# Nanobody edits against a thioredoxin-like fold domain-containing protein

Target, a thioredoxin-like fold domain-containing protein (possibly one domain of it): MSKSIFYHAGCPVCVSAEQDIITLIGEANVEVVNIGEDRIRIQEAEKAGIQSVPALVTPNGNVLHINFGASLEDVKG

Starting nanobody (VHH): QVQLVESGGGSVQAGGSLRLSCAASGVTSSLSAMGWFRQAPGKQREFVAAINLRSGRTYYADSVKGRFTITRDNAKNTMYLQMDSLKPEDTAVYYCNAGEYKGHFMYGEYWGQGTQVTVSS

Co-folded model of the target and the binder:
Amino acid sequence: MSKSIFYHAGCPVCVSAEQDIITLIGEANVEVVNIGEDRIRIQEAEKAGIQSVPALVTPNGNVLHINFGASLEDVKG
Amino acid sequence: QVQLVESGGGSVQAGGSLRLSCAASGVTSSLSAMGWFRQAPGKQREFVAAINLRSGRTYYADSVKGRFTITRDNAKNTMYLQMDSLKPEDTAVYYCNAGEYKGHFMYGEYWGQGTQVTVSS
Repeated sequence: MSKSIFYHAGCPVCVSAEQDIITLIGEANVEVVNIGEDRIRIQEAEKAGIQSVPALVTPNGNVLHINFGASLEDVKG
Repeated sequence: QVQLVESGGGSVQAGGSLRLSCAASGVTSSLSAMGWFRQAPGKQREFVAAINLRSGRTYYADSVKGRFTITRDNAKNTMYLQMDSLKPEDTAVYYCNAGEYKGHFMYGEYWGQGTQVTVSS
């Protein structure tokens, strides 16, 4: 049994996304870790495969990096 | 587009206080977060403080807890960092930042140009 872990570092996207992630997954099902506040947990994030924040680690150990990709306008060229 | 302008930086002696301001303009939707990072010469940029503008929750790096206070103006789109009991290790360029909620887990991210804070012993 395990929770998802949402890692962030206090960046604007991280702070903005925190409540939306809690609402999406359910507060009981996610642990929120601010590695800007709790720097000891940086190594744990690195071992989980995190390359950037904000990021979500699922209970089966998969990492989802949360960032903006290309806009639809970028794709249309 | 959102533009952030920092002010209030300067030089003080150790033990002194400064108040930084960050004014946001060009906001076309709602800001969801504002905060501060800092960067000393030869070091990586580090988190200082943030406020979630939707919940009011505040966040502080351990190195500044109890000495720094982040607040916002009820008139909107302006944030302050009150820095008390300043130490030489607080010397850095301080960068304001903001998140903009665009709906559906989409967020804008904006950074100011920075303001210098120098604390002499």

The site centred on a helical stretch of the target, with nonpolar P12, V13 and V15 beside polar S16 and acidic E18 and D20. Target loops carrying G10, C11, G36 and E37 flanked it. The nanobody met this surface with all three CDR loops and part of its framework. Residues are numbered sequentially along each chain, not by an antibody scheme.

All structures and changes in binding were computed, and none was measured. Each step edited the current lead, the best design up to that point.

## CDR2 and CDR3 along the target helix

Step 1 combined R57V in CDR2 with G99L and F105L in CDR3, and predicted binding was weaker than for the starting design. Binder R57 had formed a salt bridge with target E18, which valine cannot do. Binder F105 had rested against target D20 and L24, while binder G99 had only grazed target P12 and S16. The variant had no reliable pose, so its new contacts were unknown and no single edit could be blamed.

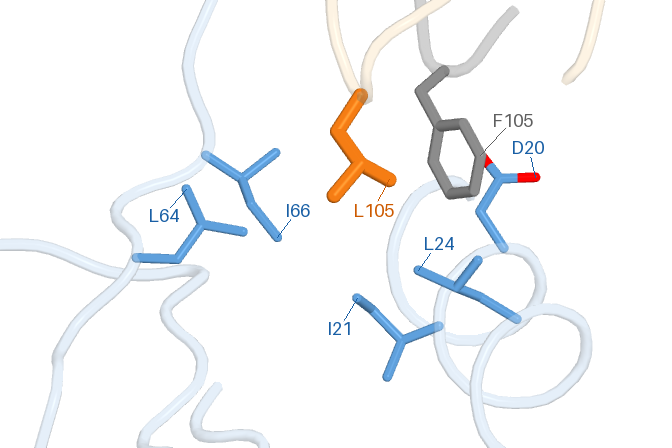
F105L, with the old side chain in gray, the new one in orange, and target residues including D20, I21 and L24 in blue. Dashes in these pictures mark polar contacts in a single prediction; some don't hold up in repeat predictions, and the text doesn't count them.

Step 2, A33Q, Y59W and G108R, put one edit in each CDR and left the nanobody less likely to bind, by the model. Binder A33 had touched target V15. Binder Y59 had lain against target H8, V15, E18 and E37, hydrogen-bonding to E18, and binder G108 had no steady partner. All three replacements were larger, so crowding was plausible, but no dependable structure showed it.

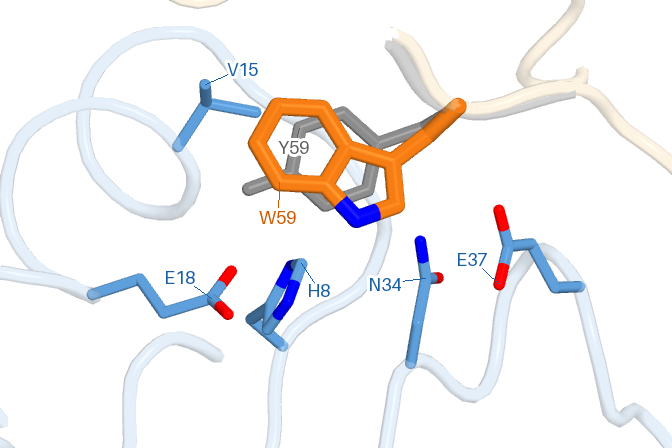
Y59W laid onto the earlier pose, near target H8, V15, E18 and E37.

In step 3, the CDR2 edits I51V, R54K and Y59F weakened predicted binding. Binder I51 had only brushed target V15, whereas binder R54 had hydrogen-bonded to the backbone of target S16 and paired with target D20. Phenylalanine lacks the hydroxyl that binder Y59 could offer target E18. Conservative as the edits were, the variant could not be placed with confidence.

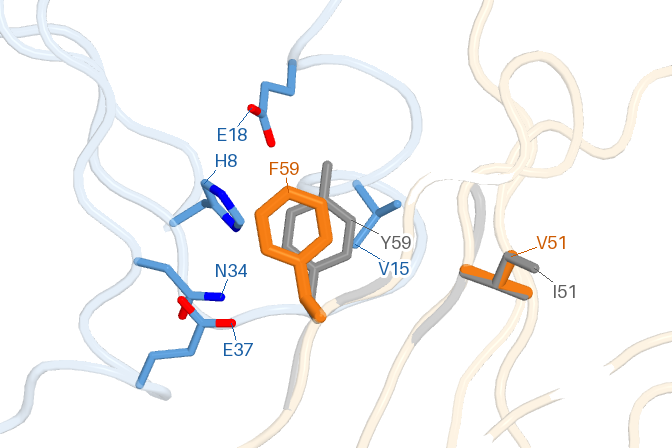
Y59F and I51V laid onto the earlier pose, with target H8, V15, E18 and E37.

Step 4 made S32L in CDR1 and Y107F and Y110W in CDR3, and modelled binding fell. Two hydrogen-bonding side chains were replaced: binder S32 had bonded to target S16, and binder Y107 to target D20. Binder Y110 had no lasting contact. Lost polar bonds or added bulk could have mattered, but the new pose was too uncertain to tell.

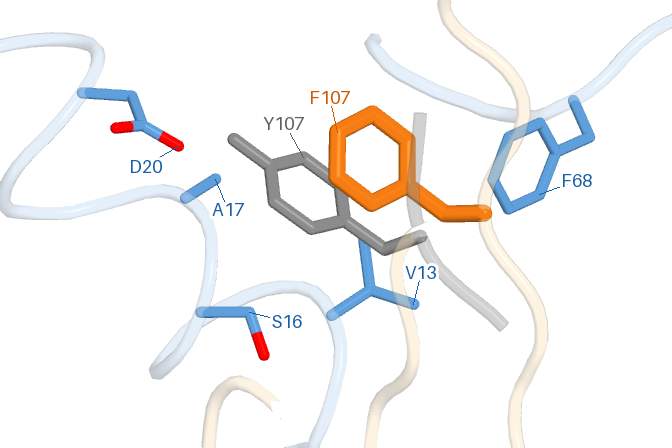
Y107F laid onto the earlier pose, beside target V13, S16, A17 and D20.

M106L alone, in CDR3, gave weaker predicted binding in step 5. The methionine had made no steady contact with the target, and the leucine variant had no trustworthy pose. The contacts did not explain this result.

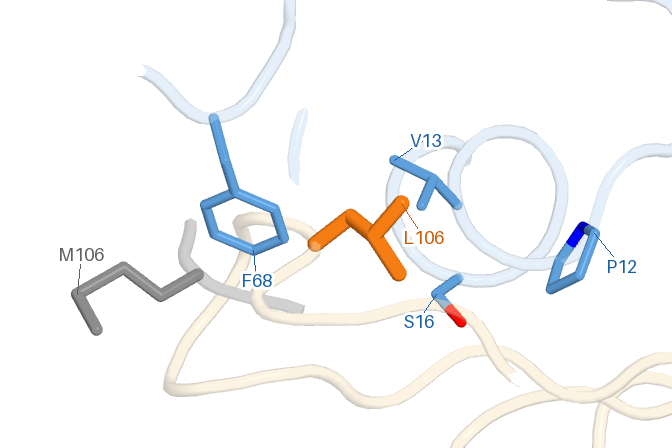
M106L laid onto the earlier pose, with target P12, V13, S16 and F68.

Step 6 tried Y107V by itself, and the design was less likely to bind, by the model. The CDR3 tyrosine had covered target V13, S16 and A17 while hydrogen-bonding to target D20. No firm pose emerged, but valine has no hydroxyl and was probably too short to cover the same surface.

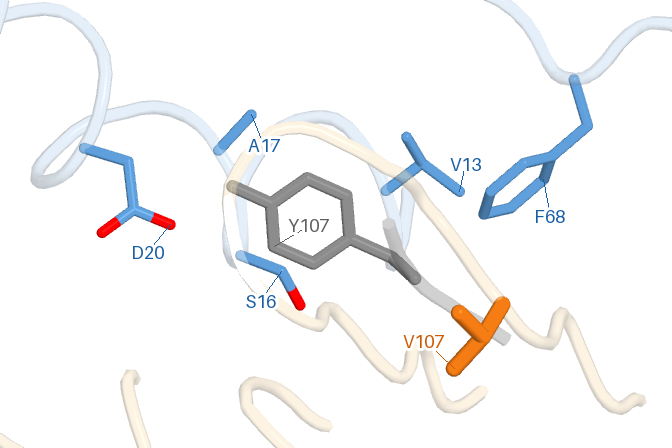
Y107V laid onto the earlier pose, beside target V13, S16, A17 and D20.

## CDR2 and the target's acidic side chains

Step 7 joined R57G and Y59I in CDR2 to G99N in CDR3, and predicted binding weakened. The edits removed the charge that had paired with target E18, replaced the ring beside target V15, and added a side chain near target P12 and S16. With no reliable placement, their effects could not be separated. The starting design remained the current lead.

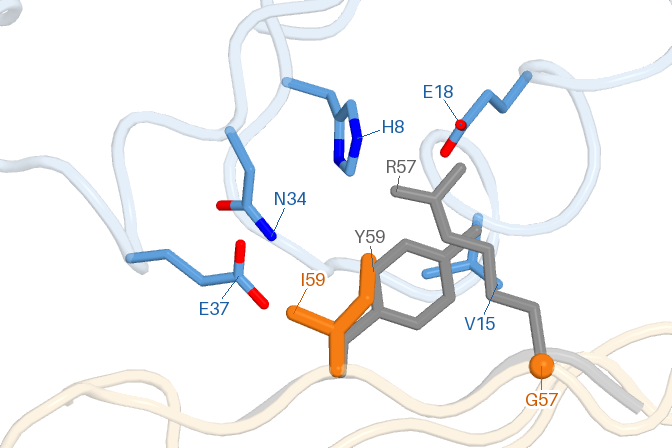
Y59I and R57G laid onto the earlier pose, near target V15, E18 and E37.

Step 8 joined A50S and Y59A in CDR2 to Y101K in CDR3, and predicted binding became far stronger. Binder S50 settled against target V15, which the alanine had only skimmed. Binder K101 formed a salt bridge with target D20, which the tyrosine had hardly reached. Binder A59 gave up the ring's broad contacts and just grazed target N34 and E37, while binder A33 gained contact with target S16.

A positive charge suited this acidic patch, and a smaller side chain at binder position 59 may have let the surfaces fit better, though neither edit was tested alone. All three edits were carried forward in the current lead.

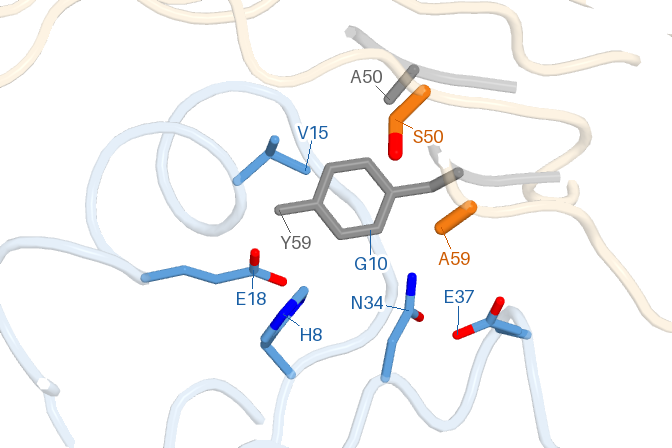
Y59A and A50S, with target G10, V15, E18, N34 and E37.

Step 9, R57Q in CDR2, made the nanobody far less likely to bind than the current lead, by the model. The arginine's salt bridge to target E18 disappeared, and glutamine found no steady partner. This suggested that a neutral polar group could not stand in for the long, charged side chain.

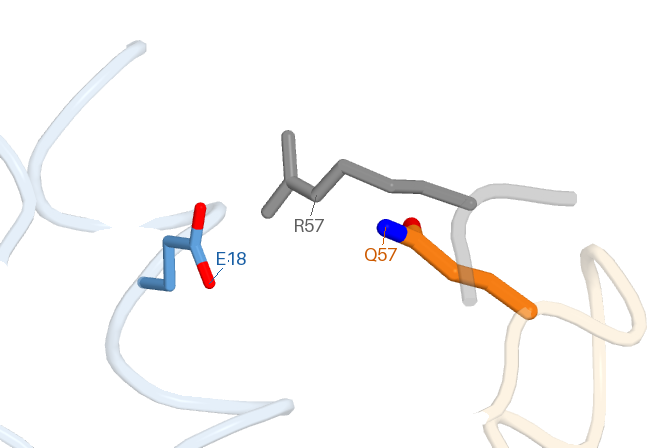
R57Q beside target E18.

## The CDR loops around target S16, E18 and D20

With S32Q in CDR1, step 10 gave much weaker predicted binding. Glutamine still touched target S16 but lost the serine's hydrogen bond to it. Binder A33 also lost contact with that residue, and binder N52 and R54 lost their hydrogen bonds to the target backbone at V15 and S16. The longer side chain may have pushed its neighbours away from the helix.

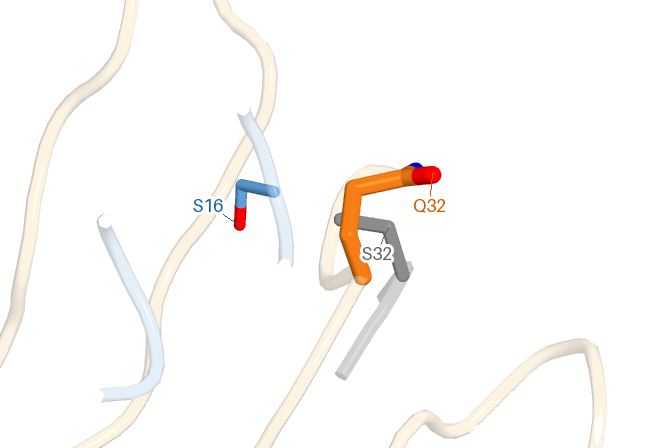
S32Q beside target S16.

Step 11 made R57N in CDR2, and modelled binding dropped sharply. Asparagine is short and neutral, so it could not reproduce the salt bridge with target E18, and the variant had no dependable pose. Like step 9, this pointed to a need for charge, reach or both.

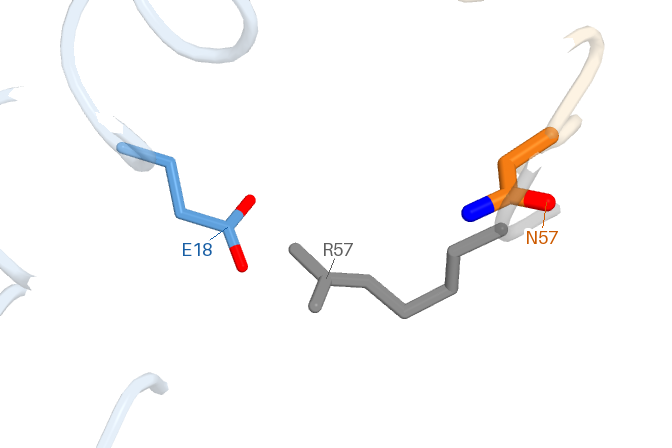
R57N beside target E18.

Step 12 brought together N52S in CDR2 and A98K and Y107N in CDR3, leaving the design far less likely to bind, by the model. Binder N52 had hydrogen-bonded to the backbone of target V15, and binder A98 had lightly touched target P12. In the current lead, binder Y107 reached target F68 as well as the helix. The new pose was unresolved, and any of the edits could have contributed.

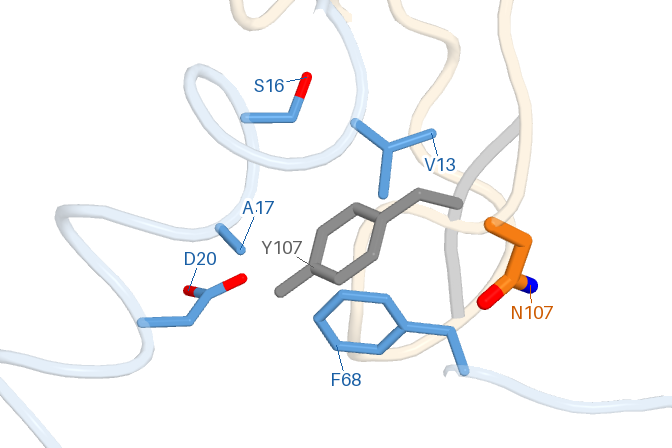
Y107N laid onto the earlier pose, with target V13, S16, A17, D20 and F68.

Y107R, the single CDR3 edit of step 13, greatly weakened predicted binding. Arginine might have paired with target D20, but it kept none of the tyrosine's contacts and merely brushed target S71. Binder M106 gained contact with target F68, yet binder S32 lost its packing against target S16, and binder R54 lost its links to target S16 and D20. The ring seemed to help seat the neighbouring loops in a way that a positive charge did not.

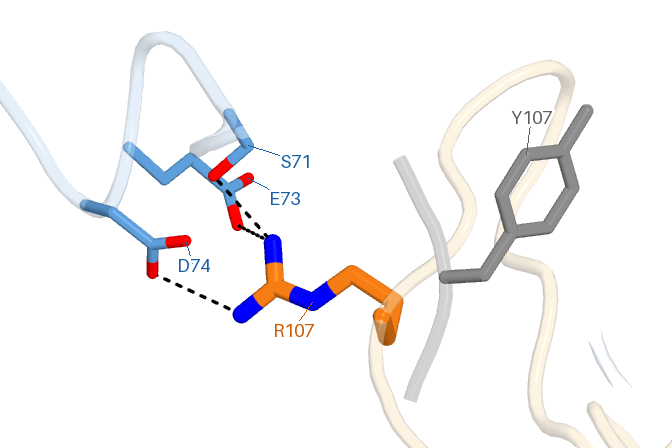
Y107R, with the old binder laid onto the new pose, near target S71, E73 and D74.

Step 14 made R54Q and R57N in CDR2 and Y107E in CDR3, and computed binding was far weaker. The arginines that had paired with target D20 and E18 were gone, and a negative charge replaced the tyrosine next to target D20. Repulsion was plausible, although no reliable pose showed it, and R57N alone had already caused a large loss.

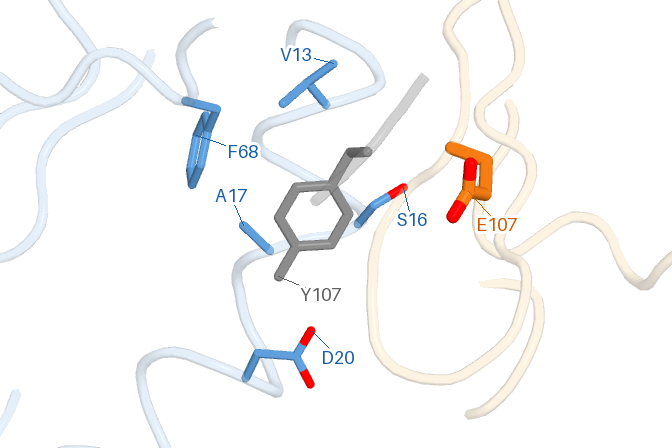
Y107E laid onto the earlier pose, beside target V13, S16, A17 and D20.

Step 15 spread S32A, R54K and G108N across the three CDRs, and predicted binding was about unchanged. Binder A32 still touched target S16, without the hydrogen bond. Binder K54 held neither of the arginine's links to target S16 and D20, and binder N108 grazed target V13 as the glycine had. Binder F47 and A59 gained contacts with target N34 and E37, respectively.

Either the lost bonds were dispensable or the gains offset them. The tolerance of alanine also suggested that size had been the trouble with S32Q. These edits were not carried forward.

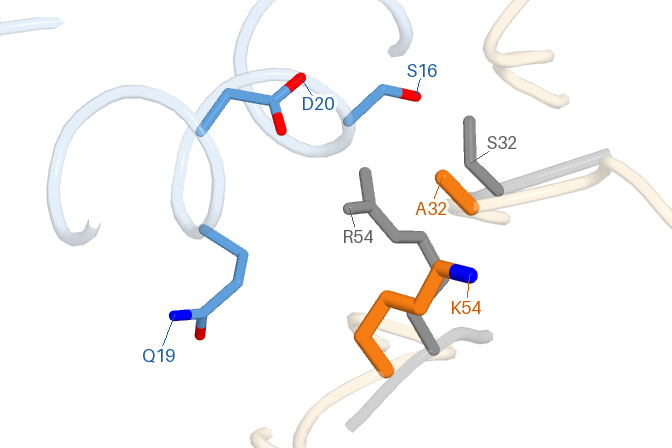
R54K and S32A, with target S16, Q19 and D20.

## Around target V15 and the CDR3 face

Step 16, S50T in CDR2, made the design less likely to bind, by the model. Threonine lay against target V15 as serine had, but binder A33 lost contact with target S16. The extra methyl group may have disturbed a close fit.

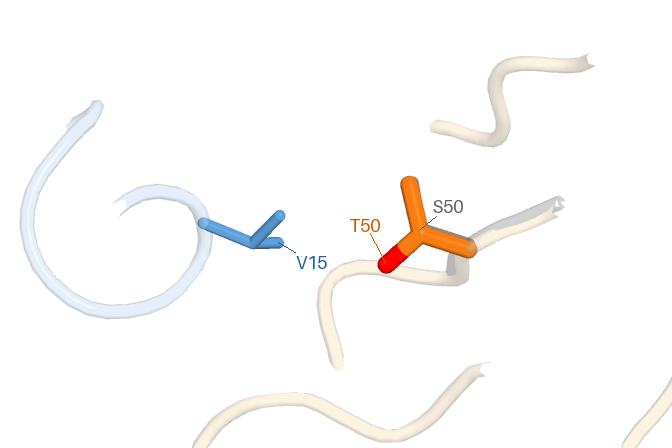
S50T beside target V15.

Step 17 introduced N52Y in CDR2 and F105Y and E109Y in CDR3, and predicted binding fell steeply. Binder N52 had bonded to the backbone of target V15, binder F105 had covered target D20, I21, L24 and F68, and binder E109 had lain along target P12 and V13. Added bulk, or a hydroxyl in a largely nonpolar patch, might have been responsible, but the variant could not be placed reliably.

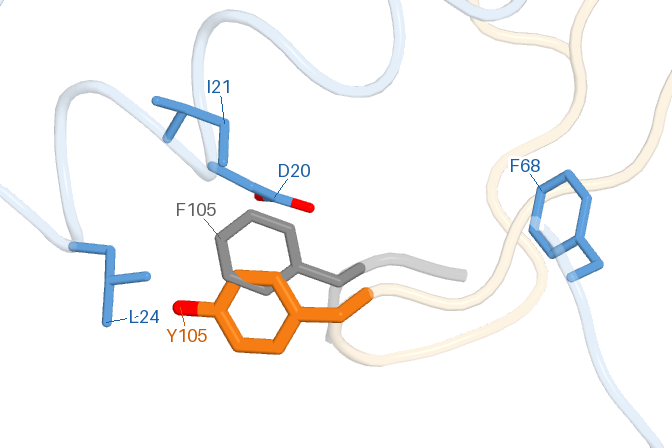
F105Y with target D20, I21, L24 and F68.

In step 18, A59Y in CDR2 with Y107I and E109H in CDR3 gave far weaker modelled binding. The edits restored the bulky ring near target E37, removed the tyrosine bonded to target D20, and changed the side chain over target P12 and V13. The pose was uncertain. Because other replacements of binder Y107 had fared poorly alone, the loss could not be pinned on A59Y.

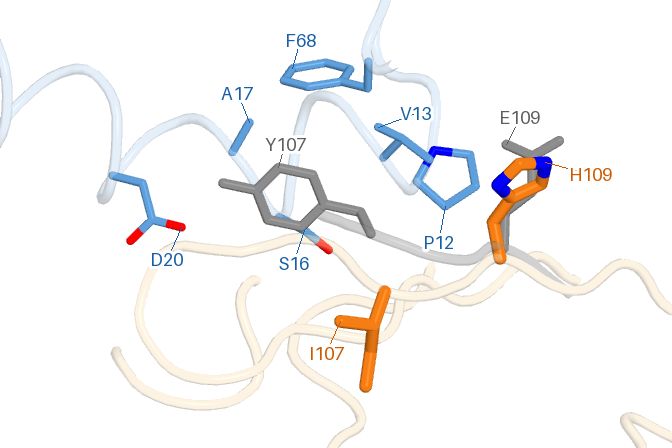
Y107I and E109H laid onto the earlier pose, with target P12, V13, D20 and F68.

Step 19, I51D in CDR2, made the design more likely to bind, by the model. Isoleucine had scarcely reached target V15, and aspartate had no steady target contact. Binder A59 gained contact with target E37, while binder A33 lost its contact with target S16. These changes did not clearly explain the gain, which may have come indirectly through the shape of CDR2. The edit was kept.

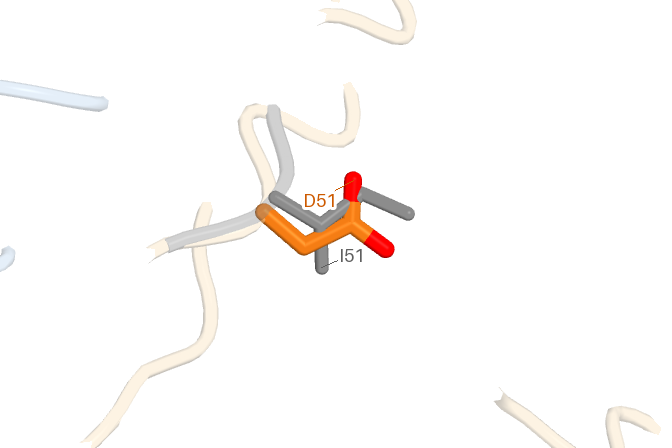
I51D, with no target residue close enough to be drawn.

## The whole interface

The best design came from step 19 and carried A50S, I51D, Y59A and Y101K. Its predicted binding was far stronger than that of the starting design, and its interface was modelled with confidence.

Final nanobody: QVQLVESGGGSVQAGGSLRLSCAASGVTSSLSAMGWFRQAPGKQREFVASDNLRSGRTAYADSVKGRFTITRDNAKNTMYLQMDSLKPEDTAVYYCNAGEKKGHFMYGEYWGQGTQVTVSS

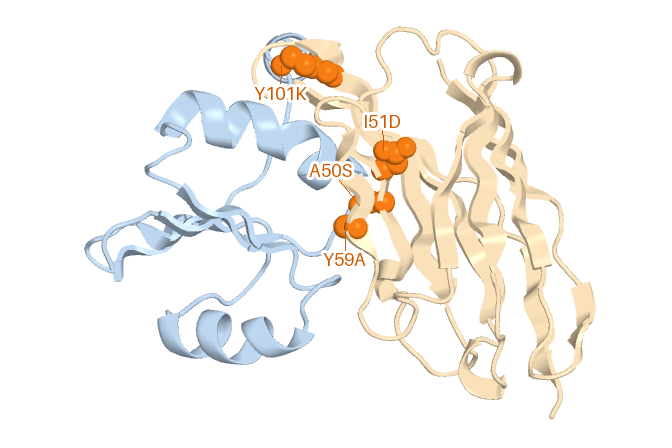
The final complex, with the target in pale blue, the binder in pale orange, and side chains that differ from the start as orange spheres.

The predictions favored an aromatic CDR3 face on the target helix, flanked by positive charges. Binder Y107 supplied a ring over target V13, S16, A17 and F68 and a hydrogen bond to target D20, and every variant that replaced it lost ground. Binder F105 covered target I21 and L24, though it was never edited alone. Binder K101 and R54 paired with target D20, with R54 apparently replaceable. Arginine was strongly favored at binder position 57, where it paired with target E18 in earlier designs and target E37 in the final one.

Near target V15, S16 and E37, the predictions favored compact binder residues: serine or alanine at 32, serine over threonine at 50, and alanine at 59 as part of a combined edit. They also preferred aspartate to isoleucine at binder position 51. Binder N52 ended with hydrogen bonds to target E18 and the V15 backbone. The unedited framework residues F37, F47 and W111 of the binder covered target G10 to P12, with binder N97 and E109 also against P12.

By the model, the edits to avoid were neutralizing binder R57, replacing binder Y107, and enlarging the side chains at binder positions 32 and 50 beyond serine.